# Side-chain swaps in a minibinder against a bacterial outer membrane β-barrel protein

The target was a bacterial outer membrane protein beta-barrel domain-containing protein.

Target sequence: MNKIFSKASLMATLMTLTTLASAPVMAHSHDTHEDPGMNFSMGLVSDTFFGFAPYVNGSYDLDETKDLTVYGIFWSGGTGQGWGNWAEFGGGVNFDLGDGITLNPQLGFTSGNLLSSSANGPAEMGDGIVPNFTLNVNQEKLEAQVYAGYYAPLRDEGTTSSFLHYWASAGYKFNKLVSAGGHFEHLHGGQQGNRDDVYMWAGPYVQFTDSKGRGFFRVAGGVDLEDTLGNDTFYKMTFGLNF

Starting minibinder: NEKEEERAMTRFMYAFMISYLRFLIEEERKKGNIGIQERLLLLLLRAIERQVELFEEEVEAEDAEEEEE

Computed backbone of the complex, before any changes:
């Protein structure tokens, strides 16, 4: 069974999904037809600490105010100073609060050995849980986002770190193509009790967005207020592509 | 005009995405990280599809302008 879902099968599935997402629905294009209520996106985050992390998001409209959400993130310790490699998957419900404001509470799960075992331990499919939320503001001239996630181990196999990861950004849309603003991000790690601030980033960002909403590119950079990593600066780049 | 500027900015954006993804894929190939390579490759293919779609839109726009002129 699982060998049938090799690289070729995944590529065929994604190519089929891409075709459906990028082409009109020929046989089922009704006048009352809205999008099928399913949206997908993928992208890449690249930053000073974690290196890079490819990600996917999905949503399915439940009604005018709620969507089901799913996500996946493949954290890599690539060129960054990150905590190695692990995967994170989860889902939740996105609530449309009106005025371009949404709130997306989610529950995630990690796979790896970051949280519940030592660096020499085996990678575990239920390594930790991640209650998290994202607040988005998307208005004519204002854009903002707040994310907060708490990473907790699922097993008591030894001393591992739990941590809080959150950020806030807010900016101004000069037009449909270009926006700029500020970004603040805090990685607060520790075992029971507050032990360490890993980094605390603050700086401006600039973003380019496809006017049809098909993709965006954001670059942020500035200072690390904690200076814990021996660096005074950070960068963070994010690419996103919608289907 | 405005639509041409939108296409130019979008072209630059996807070209940069593609270049950076190619760089990361090569770095992960050197490390032997097959699973991560697959995820980056899928993202690269999607970015290339967007680039092709943008090119097709540019050709259609040029044809329409020539017919009006």
């Amino acid at each position: 069974m699982n060998k049938i879902f090799s690289k070729a099968s995944l590529m065929a599935t994604l190519m089929t999904l891409t075709t459906l997402a990028s082409a009109p629905v020929m046989a089922h294009s009704h006048d009352t037809h809205e999008d099928p209520g399913m949206n997908f996106s993928m992208g890449l985050v690249s930053d000073t600490f974690f290196g890079f992390a490819p990600y996917v998001n999905g949503s399915y409209d439940l009604d005018e105010t709620k969507d089901l959400t799913v996500y996946g993130i493949f954290w890599s310790g690539g060129t960054g100073q990150g905590w190695g490699n692990w995967a994170e998957f989860g889902g939740g419900v996105n609530f449309d609060l009106g005025d371009g404001i949404t709130l997306n509470p989610q529950l995630g799960f990690t796979s790896g050995n970051l949280l519940s075992s030592s660096a020499n331990g085996p990678a575990e499919m239920g390594d930790g849980i991640v209650p998290n939320f994202t607040l988005n503001v998307n208005q004519e001239k204002l854009e903002a986002q707040v994310y907060a996630g708490y990473y907790a181990p699922l097993r008591d196999e030894g001393t591992t770190s739990s941590f809080l990861h959150y950020w806030a950004s807010a900016g101004y849309k000069f037009n449909k193509l270009v926006s700029a603003g500020g970004h603040f991000e805090h990685l607060h790690g520790g075992q029971q009790g507050n032990r360490d601030d890993v980094y605390m980033w603050a700086g401006p960002y600039v973003q380019f967005t496809d006017s049809k909403g098909r993709g965006f590119f954001r670059v942020a950079g500035g200072v690390d207020l904690e200076d814990t990593l021996g660096n005074d600066t950070f960068y963070k780049m994010t690419f996103g592509l919608n289907f | 005009n405005e639509k041409e500027e939108e296409r130019a900015m979008t072209r630059f954006m996807y070209a940069f995405m593609i270049s950076y993804l190619r760089f990361l894929i090569e770095e992960e190939r050197k490390k032997g990280n097959i699973g991560i390579q697959e995820r980056l490759l899928l993202l690269l293919l999607r970015a290339i599809e967007r680039q092709v779609e943008l090119f097709e839109e540019e050709v259609e726009a040029e044809d329409a302008e020539e017919e009006e002129e």

All structures and effects on binding were computed, not measured, and reflect how a structure prediction model judged the interface.

## The middle of helix 2 and nearby positions

Round 1 gave the starting binder, the initial working design, tyrosine in place of Glu38 and phenylalanine in place of Leu43. The modelled interface deteriorated sharply, and the variant could not be placed with confidence. Glu38 had made no steady contact, whereas Leu43 had rested on target Met42, Gly43 and Leu44. A rigid ring may suit that shallow surface poorly, although the swaps were not tested separately.

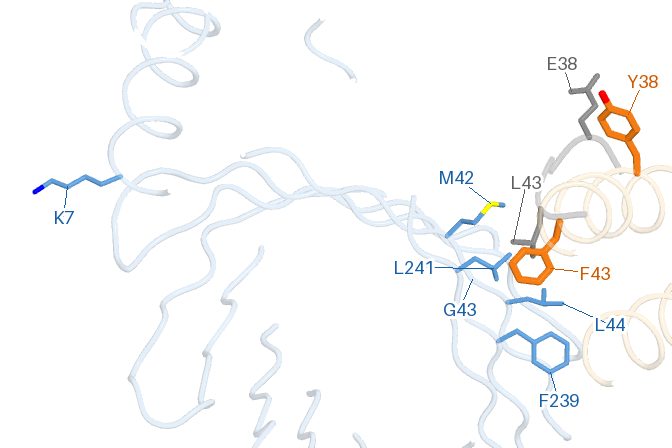
Phenylalanine in place of binder Leu43 and tyrosine in place of Glu38, near target Met42, Gly43 and Leu44, with old side chains gray, new ones orange and target residues blue. Only one of the repeated predictions is pictured each time, with dashes for its possible hydrogen bonds; a bond that most other predictions lack is treated as absent in the text.

Round 2, with isoleucine in place of binder Glu38 and valine in place of Leu43, was predicted to be very harmful. No reliable binding mode emerged. Valine is shorter than leucine and less favorable in a helix, so it may have failed to reach the target strand around Gly43.

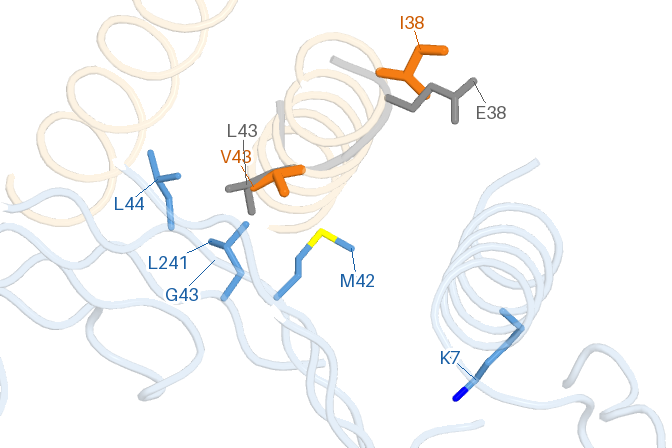
Valine in place of binder Leu43 and isoleucine in place of Glu38, with target Met42, Gly43, Leu44 and Leu241.

In round 3, the binder received phenylalanine in place of Tyr14 and glutamine in place of Glu38. It was predicted to bind much more weakly, and its position became uncertain. Tyr14 had lain against target Leu241 and formed a hydrogen bond to target Asp210. Phenylalanine lacks the hydroxyl for that bond, a plausible cause of the decline.

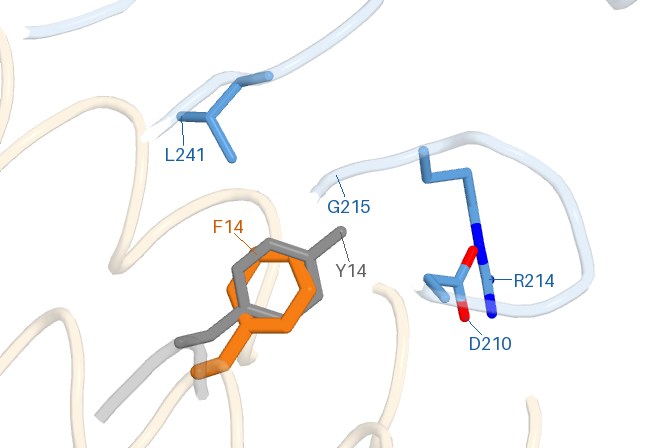
Phenylalanine in place of binder Tyr14, with target Asp210, Arg214, Gly215 and Leu241.

Round 4 combined lysine in place of binder Arg39 with phenylalanine in place of Leu43. Again the modelled interface deteriorated severely, leaving no dependable pose. Arg39 had leaned on target Pro54 and Phe74, and lysine kept its charge. Phenylalanine at 43 had now featured in two setbacks, which cast suspicion on it without isolating it.

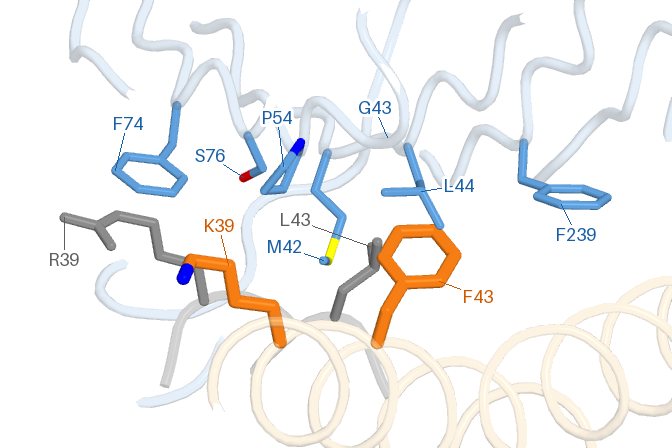
Phenylalanine in place of binder Leu43 and lysine in place of Arg39, with target Met42, Leu44, Pro54 and Phe74.

Round 5 introduced lysine in place of binder Leu21, tyrosine in place of Leu42 and valine in place of Ala47. The combination was predicted to be harmful, and the complex was poorly defined. The original residues had only grazed target Leu44, Met42 and Leu241, respectively. Added charge or bulk beside these nonpolar residues may have interfered, but such slight contacts explained little.

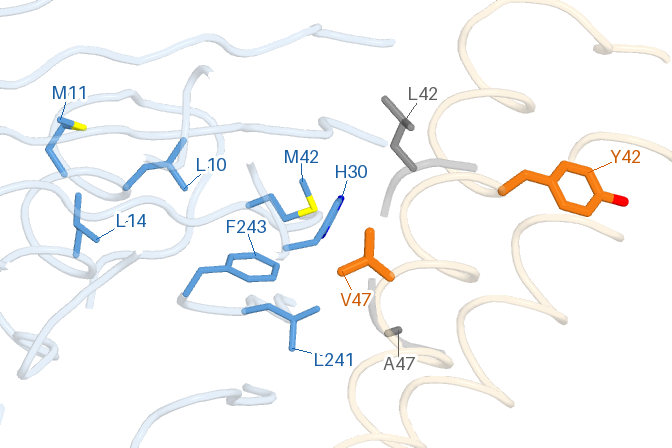
Valine in place of binder Ala47 and tyrosine in place of Leu42, with target Met42, Leu241 and Phe243.

## Helix 1 along the target's strands

With leucine in place of binder Met13 as the only swap, round 6 was predicted to bind more weakly. The model found no convincing placement. Met13 had spread across target Phe208, Asp210, Gly215, Phe216 and Phe217. Leucine is also hydrophobic, so the likely difference was shape: unbranched, flexible methionine can thread between aromatic rings.

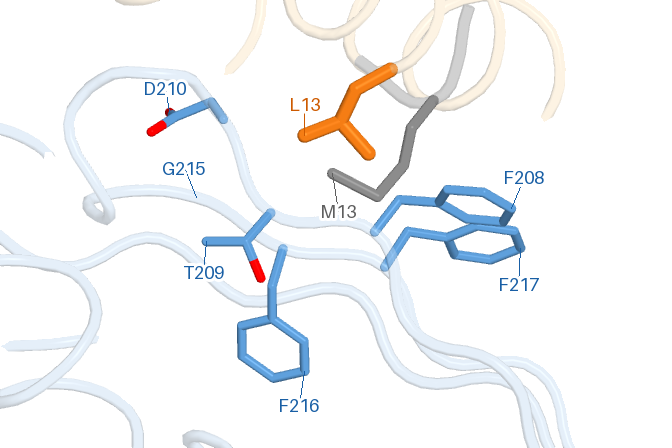
Leucine in place of binder Met13, with target Phe208, Asp210, Gly215, Phe216 and Phe217.

Round 7 tested lysine in place of binder Tyr20, isoleucine in place of Leu42 and alanine in place of Glu53. The modelled interface deteriorated greatly, with no trustworthy pose. Tyr20 had covered target Leu44, Ser46, Met237 and Phe239 and hydrogen-bonded to Ser46, while the other two residues had scarcely met the target. Trading that ring for a charge was the likeliest cause.

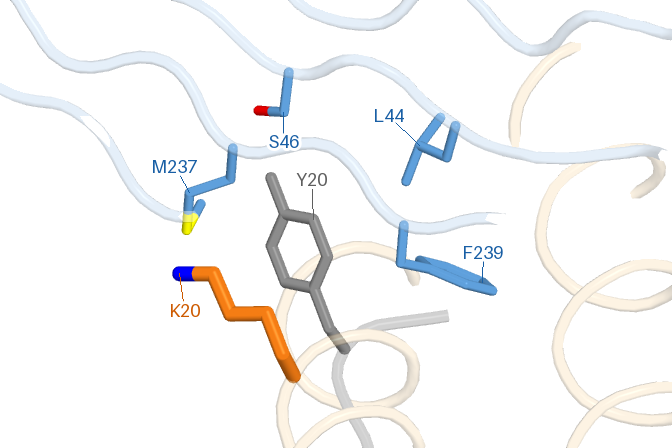
Lysine in place of binder Tyr20, with target Leu44, Ser46, Met237 and Phe239.

## Charged residues at the edges

Tyrosine in place of binder Glu28 and leucine in place of Glu57 were predicted to be strongly harmful in round 8. The binder's location was left unresolved. Glu28 had rested against target Phe52, and Glu57 had formed salt bridges with target Lys212 and Arg214. Leucine cannot pair with those charges, though the tyrosine may also have contributed.

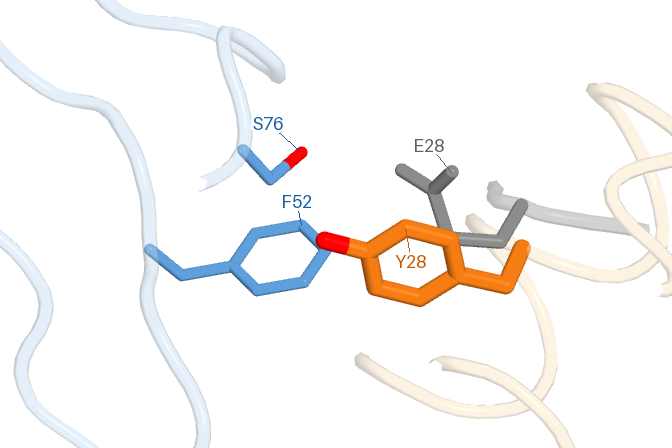
Tyrosine in place of binder Glu28, near target Phe52 and Ser76, with the variant overlaid on the earlier design's pose.

Round 9 put tryptophan in place of binder Arg50, and the variant was predicted to bind far more weakly. It lacked a credible pose. Arg50 had hydrogen-bonded to the backbone of target Asn242 while lying against the like-charged target Arg214. Tryptophan removed that repulsion, but its large ring may not have fitted. The working design was still the starting sequence.

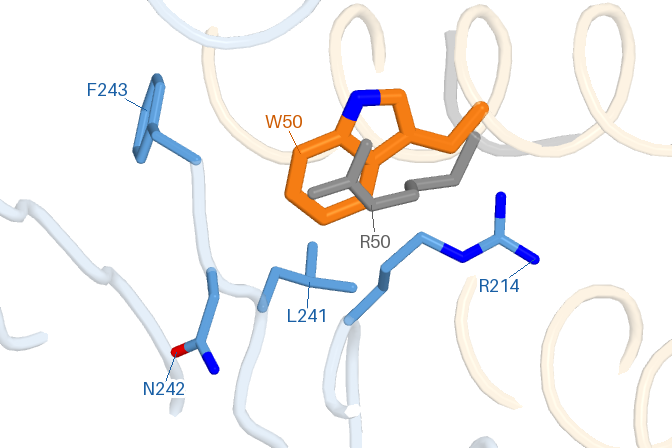
Tryptophan in place of binder Arg50, near target Arg214, Leu241 and Asn242, with the variant superposed on the earlier design's pose.

## The hydrophobic face of the two helices

In round 10, isoleucine in place of binder Arg39 improved the modelled interface greatly. Both residues contacted target Pro54 and Phe74, so the gain probably came from offering these nonpolar rings an uncharged, hydrophobic partner. Elsewhere, binder Phe16 reached target Met237, binder Leu24 reached target Leu44, and binder Lys31 hydrogen-bonded to the backbone of target Gly78. Binder Tyr20 lost contact with target Phe239. This variant became the working design.

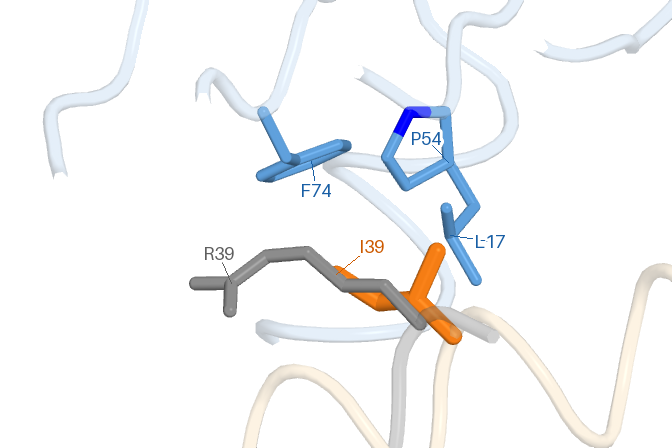
Isoleucine in place of binder Arg39, with target Pro54 and Phe74.

Round 11 added histidine in place of binder Glu28 and serine in place of Leu43. The pair was predicted to be very harmful, gave no settled pose and was dropped. Glu28 had touched target Phe52, and Leu43 had by then covered target Pro54 as well as Met42, Gly43 and Leu44. Small, polar serine would probably leave that patch exposed.

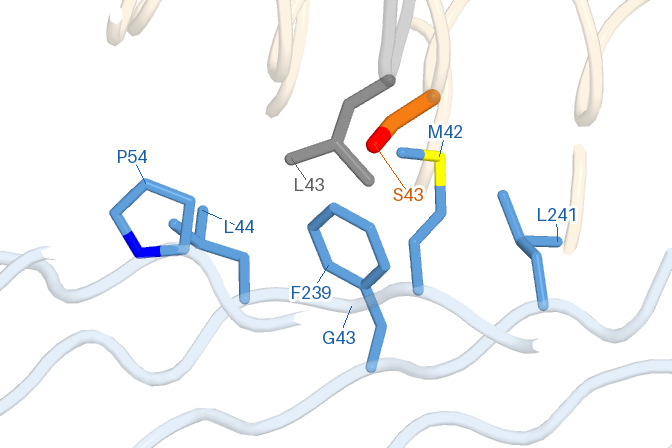
Serine in place of binder Leu43, with target Met42, Gly43, Leu44 and Pro54.

The round 12 variant, with isoleucine in place of binder Met17 and leucine in place of Arg50, was predicted to bind more tightly. Position 17 kept its contact with target Phe239 and exchanged Leu241 for Phe217. Leu50 gave up the hydrogen bond to target Asn242 but lay against target Arg214 and Leu241, plausibly relieving the repulsion without tryptophan's bulk. Binder Leu42 also settled on target Met42, while binder Tyr20 left target Leu44. Neither swap could be credited alone, and both entered the working design.

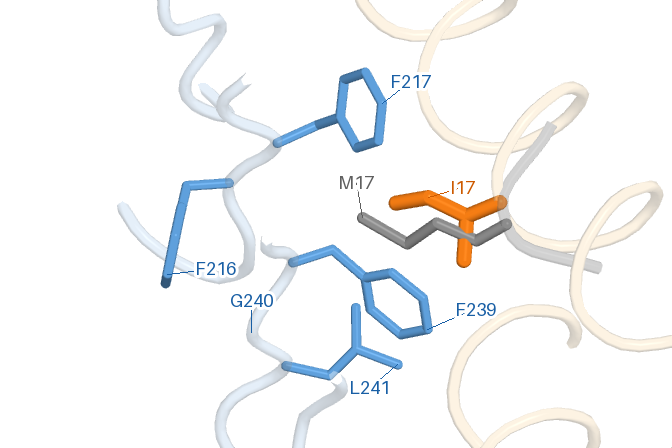
Isoleucine in place of binder Met17, with target Phe217, Phe239 and Leu241.

Round 13 restored arginine in place of binder Ile39, and the modelled interface deteriorated. Arginine still touched target Pro54 and Phe74, supporting the inference that side-chain character mattered more than contact alone. Binder Leu24 and Leu42 lost target Leu44 and Met42, respectively, while binder Tyr20 regained target Leu44 and binder Leu43 reached target Phe239. Ile39 was retained.

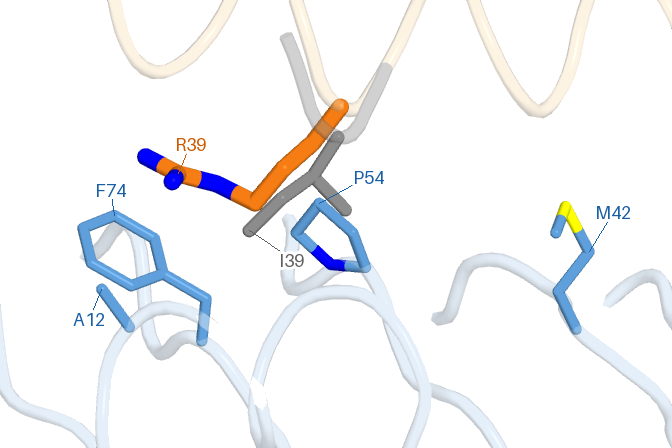
Arginine in place of binder Ile39, with target Met42, Pro54 and Phe74.

## The patches around target Phe52 and Phe208

Round 14 brought tyrosine in place of binder Arg7, methionine in place of Ile36 and glutamine in place of Glu38. Together they were predicted to be helpful and were carried forward. Ile36 had touched only target Phe52, whereas the longer Met36 also reached Pro54 and Ser76. Positions 7 and 38 made no steady contact before or after, so methionine was the likeliest contributor, though it was not isolated. The tolerance of Gln38 here also pointed to the loss of Tyr14 as the problem in round 3.

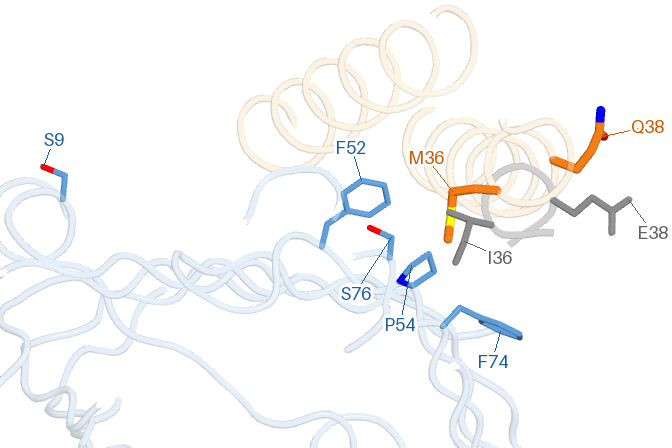
Methionine in place of binder Ile36 and glutamine in place of Glu38, with target Phe52, Pro54, Phe74 and Ser76.

For round 15, the swaps were phenylalanine in place of binder Met9, arginine in place of Ile39 and isoleucine in place of Glu53. The variant was predicted to bind more weakly and was set aside. Phe9 kept methionine's contacts with target Leu177, Val178 and Phe208, and Arg39 stayed on target Pro54 and Phe74. Ile53 lost the salt bridge that Glu53 had by then formed with target Arg214, and binder Phe16 left target Met237. Arg39 had already been unfavorable alone, so the effect of the other swaps remained unclear.

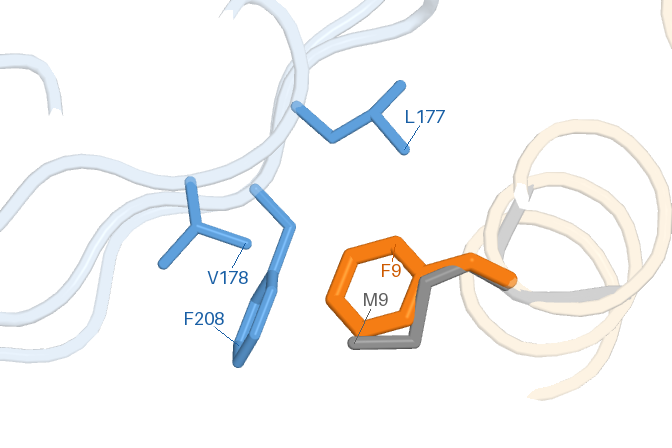
Phenylalanine in place of binder Met9, near target Leu177, Val178 and Phe208, with the old binder overlaid on the new pose.

Serine in place of binder Tyr20 and tryptophan in place of Glu28 made the modelled interface deteriorate steeply in round 16, and neither was kept. Tyr20 had hydrogen-bonded to target Ser46 and touched Met237, but Ser20 made no steady contact. Trp28 stayed on target Phe52, while binder Met36 and Leu40 lost that ring and binder Leu43 lost target Leu44. The missing tyrosine, crowding by tryptophan, or both may have unseated the helices.

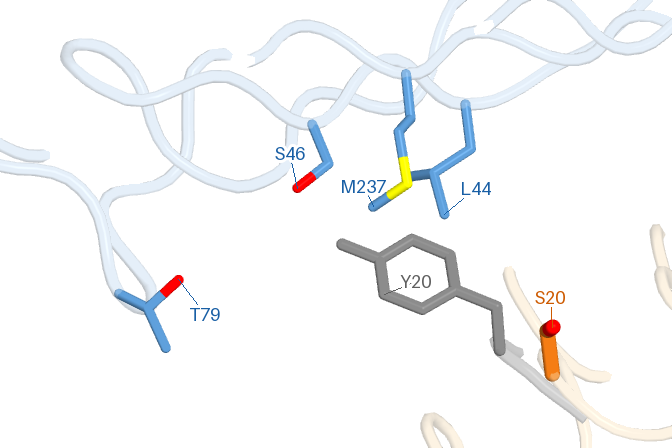
Serine in place of binder Tyr20, with target Leu44, Ser46, Thr79 and Met237.

## The interface as a whole

The best design came from round 14 and differed from the start by Tyr7, Ile17, Met36, Gln38, Ile39 and Leu50. Its interface was modelled with confidence, and it was predicted to bind much more tightly than the starting binder.

Final minibinder: NEKEEEYAMTRFMYAFIISYLRFLIEEERKKGNIGMQQILLLLLLRAIELQVELFEEEVEAEDAEEEEE

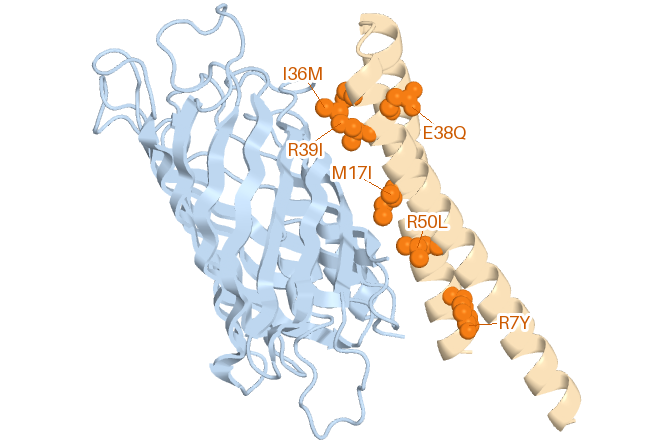
The final complex, with the target pale blue, the binder pale orange and side chains that differ from the start as orange spheres.

The predictions favored a largely hydrophobic face with aliphatic side chains against the target's rings. On binder helix 1, Met13, Phe16 and Ile17 covered the area around target Phe208, Phe217 and Phe239. On helix 2, Met36, Ile39, Leu40 and Leu43 covered target Phe52, Pro54, Phe74 and the strand from Met42 to Leu44, and Leu50 sat beside target Arg214 and Leu241. Single swaps supported methionine over leucine at 13 and isoleucine over arginine at 39.

The favored designs also kept polar anchors: binder Tyr14 bonded to target Asp210, Tyr20 to target Ser46, and Arg46 to the backbone of target Asn242, while binder Glu53 and Glu57 answered the positive patch of target Lys212 and Arg214. The predictions argued against arginine at binder position 39 and tryptophan at 50. On the weaker evidence of combined swaps, they also discouraged losing either anchoring tyrosine or the glutamates at 53 and 57, placing a ring at 28, and replacing Leu43 with a smaller or aromatic residue.